The target, a thioredoxin domain-containing protein from Elysia (possibly a single domain of it): MPGYVLAALAPWLKSLAALSTATLHRGWGENIEWHSFNDAMKKAASENKHIMVIIHVMTCPACISNKYWFSRSKAIAELSQHFVMVNAQPSEIPRVIKELAPDGHYVPRILFMTPNGRVLRGVGTGHPEYNYVYMDEHQLVRNMKNLATRGAR

The starting binder, a nanobody: QVQLVESGGGLVQPGGSLRLSCAASGFTISSYDMGWYRQAPGKQRELVARFLSSGSTDYADSVKGRFTISGDNAKNTVYLQMNSLKPEDTAVYYCNAQRTVKILKGAVIYYWGQGTQVTVSS

Modelled complex:
């Protein structure tokens, strides 16, 4: 697609608009439908789905390690259909949404939100200081399964 | 409560100098990699200078020989001395702190300041 999207959008949306839905995977999995943060908020509300938000930086060692097991997991790809999936760098998330850093600013963070945008702080790894850094797919798959069967609230 | 507060920005003529300060609170700068980044309108944020917790420094090629990063552990403050300023140095300058956590397989804790404007023009 041509680059006219950047010309049609206001400057304050440039960081979000630089990403097309076709190229938003950033190594997190090509078989998953990825959305920008703003598009995800709208889609989740209209479809009554939870949102999964992966906050990352391309050069972070733990982010690179997470991409490896995340993108290769068939379970995550299958479960992703029950969520609106987002991967974003910190600069792509509006600063006023402080709830996406409930225990601090670090990458990677994987957080879940209700369809109306409420962060589910209790859904994490149980780590006392870094509740949203996952070490492997097993904890993440368990949390995704629990939310997929529980329904959105 | 962690905070990074930049100061020292302003308007300066080409060839002039400015000294930026980044006062940190809520953590000890010696335990972090400290850095200055800049972002001009319509451009991506780019690294200017880093002062690693190891004591090493690193500079963008465009500023080598003109800019110097330094730290004062007693004041918990990092500085950027900017000499021989050029119009292309015009940007918002941001202070950054980062620490890689080995037990989390290299997760990165980070903090950003709000930025200070530097304008180089006649």

The site includes target residues Cys60, Pro61 and Ala62, a stretch from Pro90 to Arg95, another from His105 to Arg109, and nearby Tyr130, Val133 and Met135. The nanobody meets it mainly through its CDR3 loop, where every mutation below lies. Numbering runs sequentially along each chain, without an antibody scheme. All structures and binding outcomes here are computed, and none has been measured.

What does Val101Leu + Lys105Ala do to the starting design?

Prediction: affinity is higher, and both mutations are kept. Val101 had no steady contact, whereas the longer leucine reaches target Tyr130. Ala105 gives up lysine's packing on target Met135 but rests against target Ala62, retaining their backbone hydrogen bond. Binder Thr100 also gains target Pro61. Closer nonpolar packing may explain the gain, though neither mutation is tested alone.

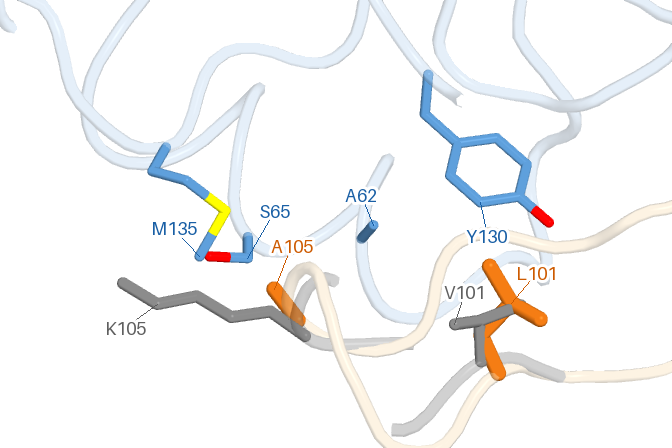
Lys105Ala and Val101Leu near target Ala62, Tyr130 and Met135, with old side chains gray, new ones orange and target residues blue. Here and below, any dashes link polar atoms that lie close in one sampled model; only those that persist from model to model count as bonds in the text.

How does Lys102Pro + Val108Glu compare with this best design so far?

Prediction: affinity is far lower, with no reliable binding pose. Lys102 had no stable contact, but binder Val108 lay against target Cys60 and shared a backbone hydrogen bond with target Val107. A charge probably suits that nonpolar spot poorly, and proline may also distort the loop.

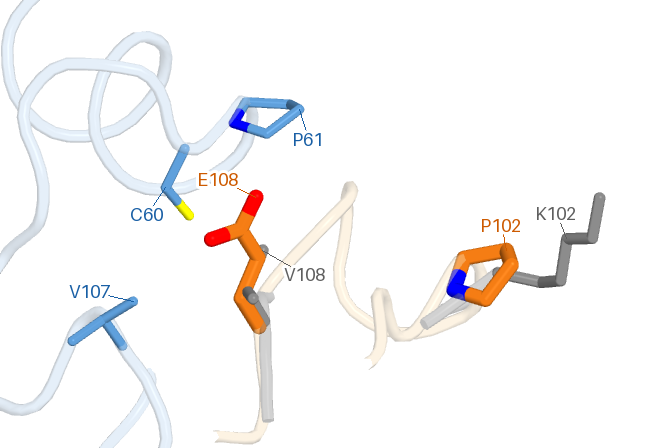
Val108Glu and Lys102Pro, with target Cys60, Pro61 and Val107.

What about Gly106Val + Val108Trp?

Prediction: the pair is expected to hurt badly, and the binder finds no convincing placement. Gly106 made a backbone hydrogen bond with target Ala62. A branched side chain there, or a large ring beside target Cys60, could keep the two backbones apart.

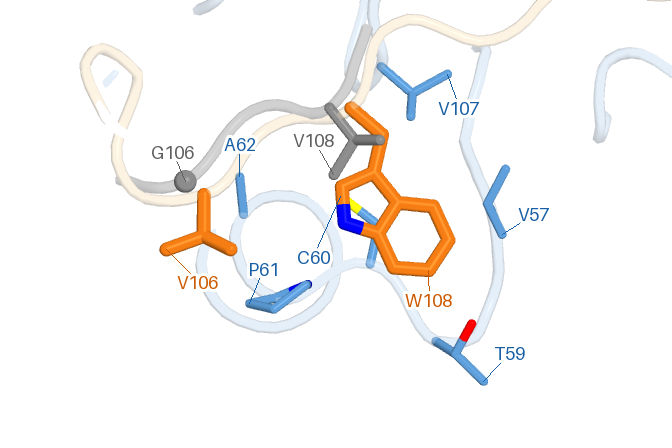
Val108Trp and Gly106Val, with target Cys60, Pro61, Ala62 and Val107.

Does Leu104Ile + Tyr111Gln make a difference?

Prediction: affinity drops sharply. Leu104 touched target Tyr130 and Met135; isoleucine, which branches nearer the backbone, touches Tyr130 and Val133. Binder Ala105 shifts its packing from target Ala62 to Met135. Gln111 only grazes target His105, and the tyrosine had no steady partner. These modest shifts do not explain so large a loss.

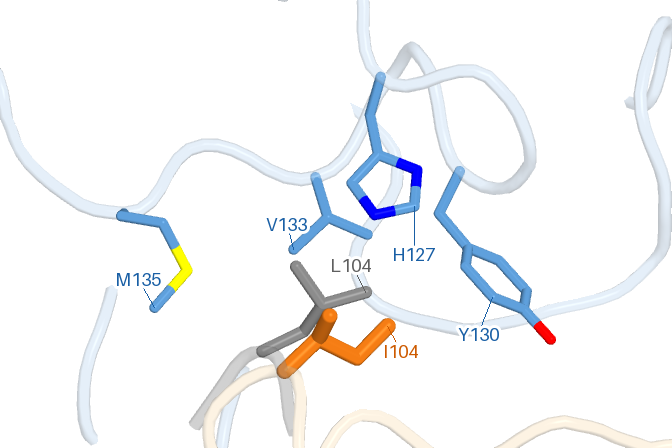
Leu104Ile beside target His127, Tyr130, Val133 and Met135.

What follows from Ala105Leu + Val108Trp?

Prediction: affinity is much lower, and the pose becomes uncertain. Ala105 sat against target Ala62, and Val108 against target Cys60. Position 105 has already accommodated a long lysine, so the bulky tryptophan seems the likelier culprit.

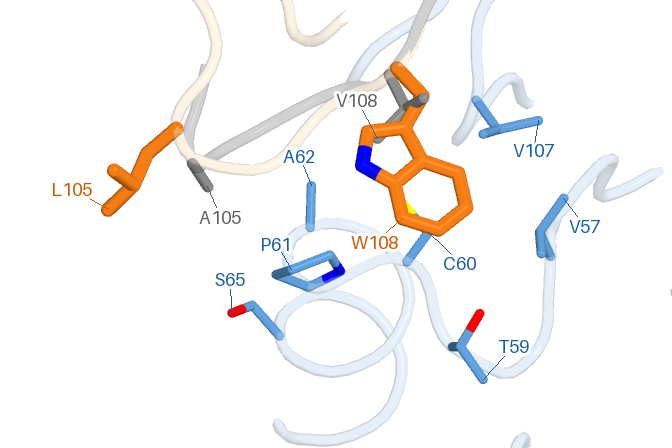
Val108Trp and Ala105Leu, with target Cys60, Ala62, Ser65 and Val107.

How does Gly106Pro + Tyr110His fare?

Prediction: it is expected to hurt greatly, leaving no dependable pose. Proline restricts the backbone and lacks an amide hydrogen, which could disrupt the bond to target Ala62. Tyr110 packed against target Pro90, His105, Tyr106 and Val107, with a backbone hydrogen bond to His105. The smaller, more polar histidine may cover that surface less well.

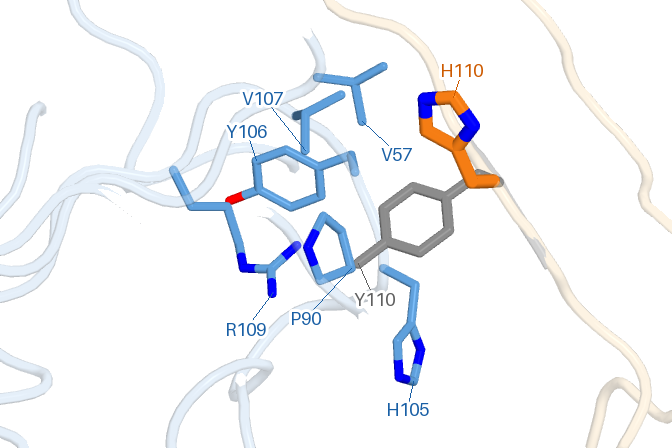
Tyr110His, laid onto the earlier design's pose, with target Pro90, His105, Tyr106 and Val107.

And Gly106Ala + Tyr110Ala?

Prediction: affinity falls steeply, again without a trustworthy pose. Alanine removes the ring that lay on target Pro90 and Tyr106, while adding a methyl group where glycine bonded to target Ala62. Either could be responsible.

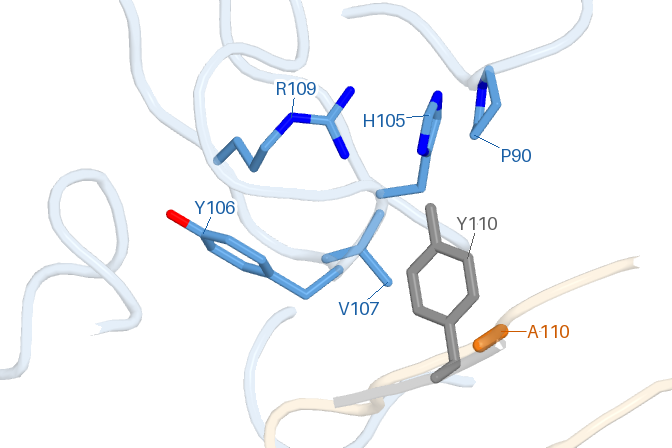
Tyr110Ala, with target Pro90, His105, Tyr106 and Arg109.

What happens with Gln98Met + Ala107Ile?

Prediction: the pair is expected to help, and it joins the best design so far. Gln98 had no lasting contact, but methionine packs on target Val57. Ala107 merely brushed its neighbours, while isoleucine settles against target Ala62, Tyr130 and Val133. Both plausibly fill underused nonpolar space. Binder Arg45, Ile103 and Leu104 gain target Ser91, Tyr130 and His127 respectively, although Leu101 loses its packing on Tyr130.

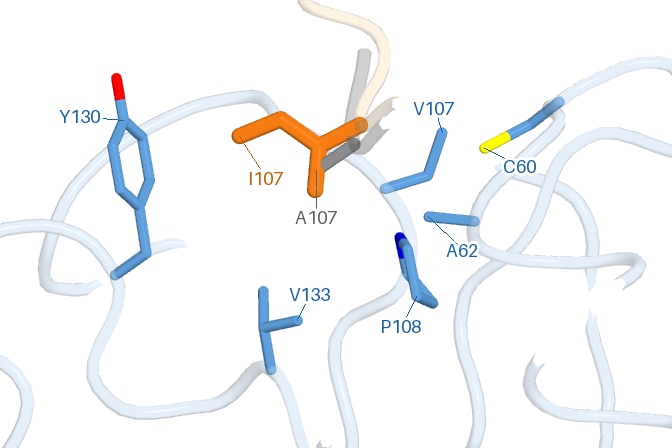
Ala107Ile among target Cys60, Ala62, Tyr130 and Val133.

Where does Leu104Met + Gly106Ile lead?

Prediction: to far lower affinity and no credible pose. Leu104 had been lying against target His127, Tyr130, Val133 and Met135, which flexible methionine might fit less snugly. Every Gly106 replacement so far has also accompanied a lost pose, suggesting that the bond to target Ala62 needs glycine's small size or backbone freedom.

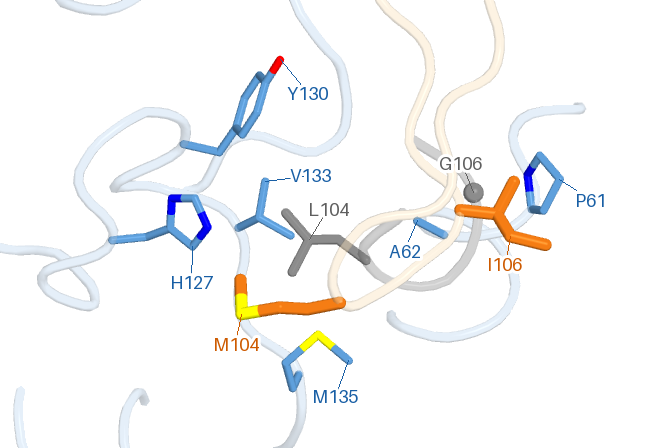
Leu104Met and Gly106Ile, with target Ala62, His127, Tyr130 and Met135.

What is the effect of Leu101Phe + Ile107Val?

Prediction: affinity is about the same, so the best design so far stands. Leu101 was only skimming target Tyr130, and phenylalanine finds no steady partner. At binder position 107, valine keeps target Val133 and trades Ala62 and Tyr130 for Tyr106. Binder Leu104 and Tyr110 lose some packing, perhaps offset by new contacts from framework residues Tyr37, Gln44 and Arg45 to target residues Pro90 through Glu92.

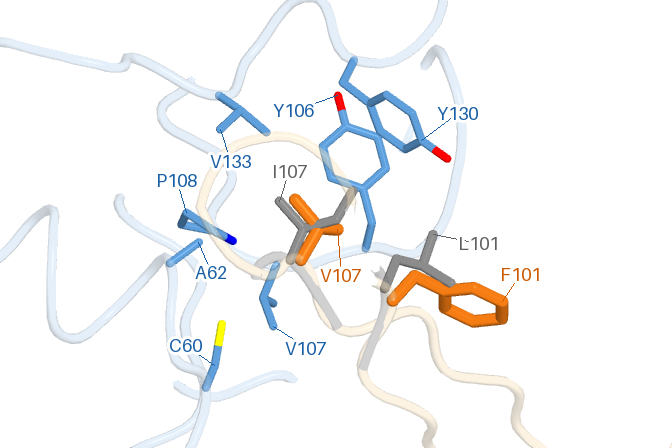
Ile107Val and Leu101Phe, with target Ala62, Tyr106, Tyr130 and Val133.

How about Thr100Pro + Ile107Leu?

Prediction: affinity is much lower. Proline loses threonine's contact with target Pro61. Leu107 keeps target Tyr130 but exchanges Ala62 and Val133 for Tyr106, and binder Tyr110 slips off target Val107. Branching near the backbone, shared by isoleucine and valine, may suit position 107 better, or proline may bend the loop unfavorably.

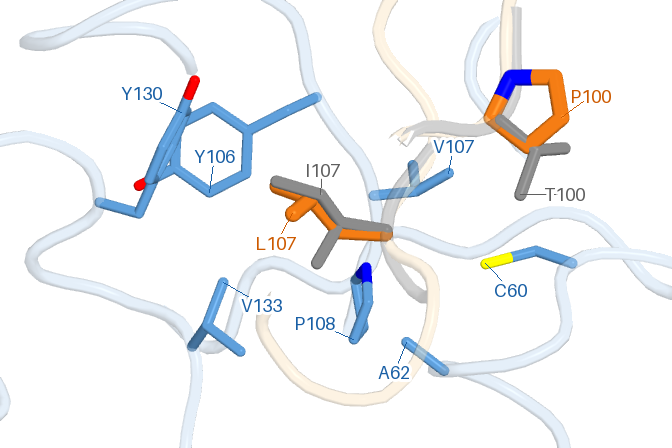
Ile107Leu and Thr100Pro, with target Ala62, Tyr106, Tyr130 and Val133.

What comes of Lys102Asp + Tyr111Met?

Prediction: affinity rises, and both mutations are carried forward. Neither position contacts the target steadily, before or after. Elsewhere, binder Tyr37 gains target Ser91, and binder Gln44 packs on target Glu92 and hydrogen-bonds to its backbone, while Tyr110 loses target Val107. The benefit may be indirect, through loop shape or charge; the contacts do not settle it.

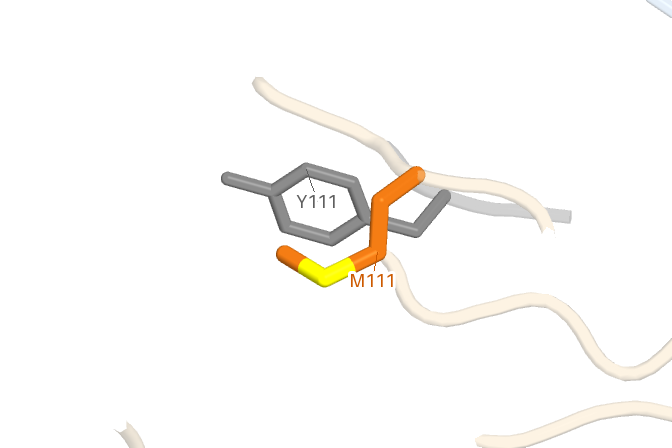
Tyr111Met, with no target residue close enough to draw.

What does Ile103Tyr + Tyr110Gln do?

Prediction: it is expected to hurt severely, and no pose is well supported. Ile103 rested on target Tyr130, where a larger ring may not fit. Tyr110 had been hydrogen-bonding to target Arg109 as well as covering Pro90, His105 and Tyr106. Glutamine can form hydrogen bonds but offers no comparable flat surface.

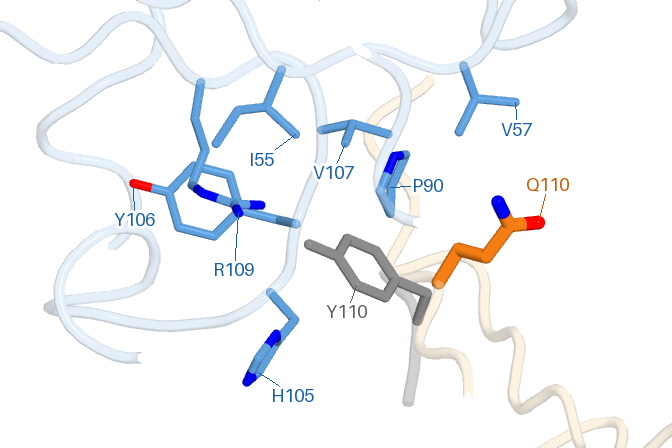
Tyr110Gln, with target Pro90, His105, Tyr106 and Arg109.

How does the design respond to Val108Thr + Tyr110Trp?

Prediction: affinity is far lower. Thr108 retains target Cys60 and the backbone bond to target Val107, but no longer packs on that valine. Trp110 keeps tyrosine's packing partners and adds target Ile97 and Val107, yet loses the hydrogen bond to Arg109. Binder Gln44 and Arg45 lose hydrogen bonds to the target backbone from Pro90 to Glu92. The larger ring may displace the framework, and threonine's hydroxyl may be unwelcome in nonpolar surroundings.

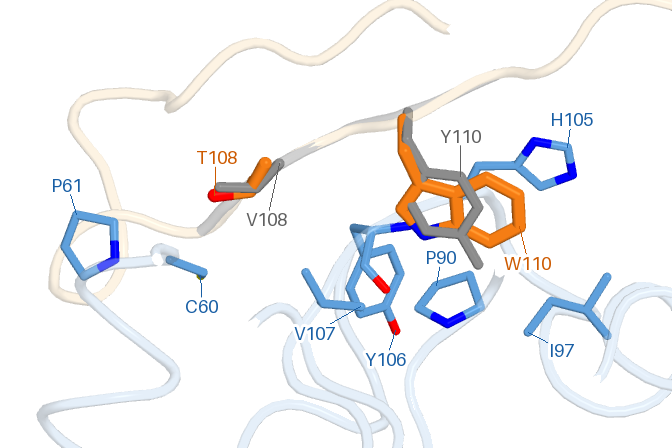
Tyr110Trp and Val108Thr, with target Cys60, Pro90, Ile97, His105 and Val107.

And what of Val108Glu + Met111Tyr?

Prediction: affinity suffers a large drop. Glu108 keeps target Cys60 and the backbone bond to target Val107, but loses the packing on Val107. The restored Tyr111 touches target His105, which methionine did not. Binder Ile107 and Ile109 add contacts around target His105 and Tyr106, while Tyr37 and Gln44 lose Ser91 and Glu92. Since earlier leading designs carried Tyr111, the partly buried charge is the stronger suspect.

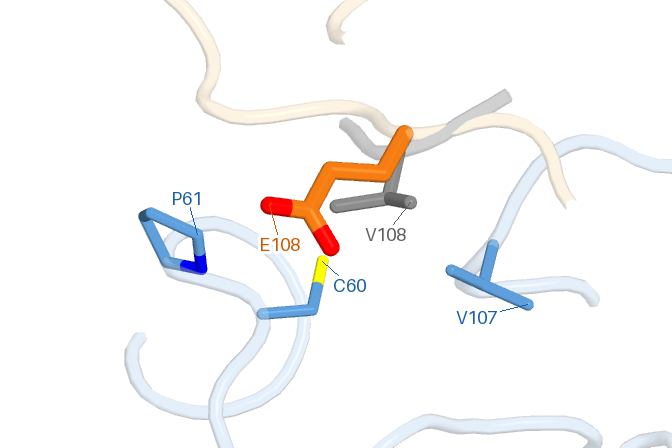
Val108Glu beside target Cys60, Pro61 and Val107.

The best design overall carries Gln98Met + Val101Leu + Lys102Asp + Lys105Ala + Ala107Ile + Tyr111Met. Its modelled interface is confident, and its predicted affinity is far higher than at the start.

Its sequence: QVQLVESGGGLVQPGGSLRLSCAASGFTISSYDMGWYRQAPGKQRELVARFLSSGSTDYADSVKGRFTISGDNAKNTVYLQMNSLKPEDTAVYYCNAMRTLDILAGIVIYMWGQGTQVTVSS

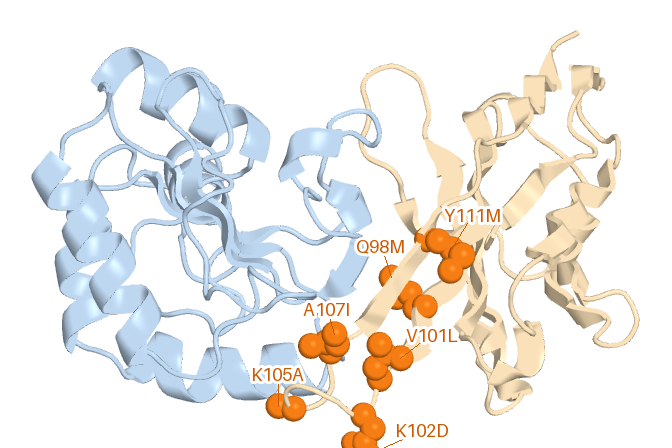
The final complex, with the target pale blue, the binder pale orange and side chains that differ from the start as orange spheres.

What, then, does this target want? The predictions favor a CDR3 held by backbone hydrogen bonds: binder Ala105 and Gly106 to target Ala62, Val108 to target Val107, and Tyr110 to target His105. They favor glycine at binder position 106, a compact nonpolar valine at 108, and a tyrosine at 110 that both packs and bonds to target Arg109. Aliphatic binder residues Ile103, Leu104 and Ile107 cover the patch around target Tyr130, with valine tolerated at 107. Binder Met98 and Thr100 meet target Val57 and Pro61, and framework residues Tyr37, Gln44, Arg45 and Trp112 engage target Pro90 through Glu92.

The predictions argue against any side chain at 106, charge, polarity or bulk at 108, replacing Leu104 or Tyr110, and prolines at the loop positions tried. Because mutations always come in pairs, each of these preferences remains an inference.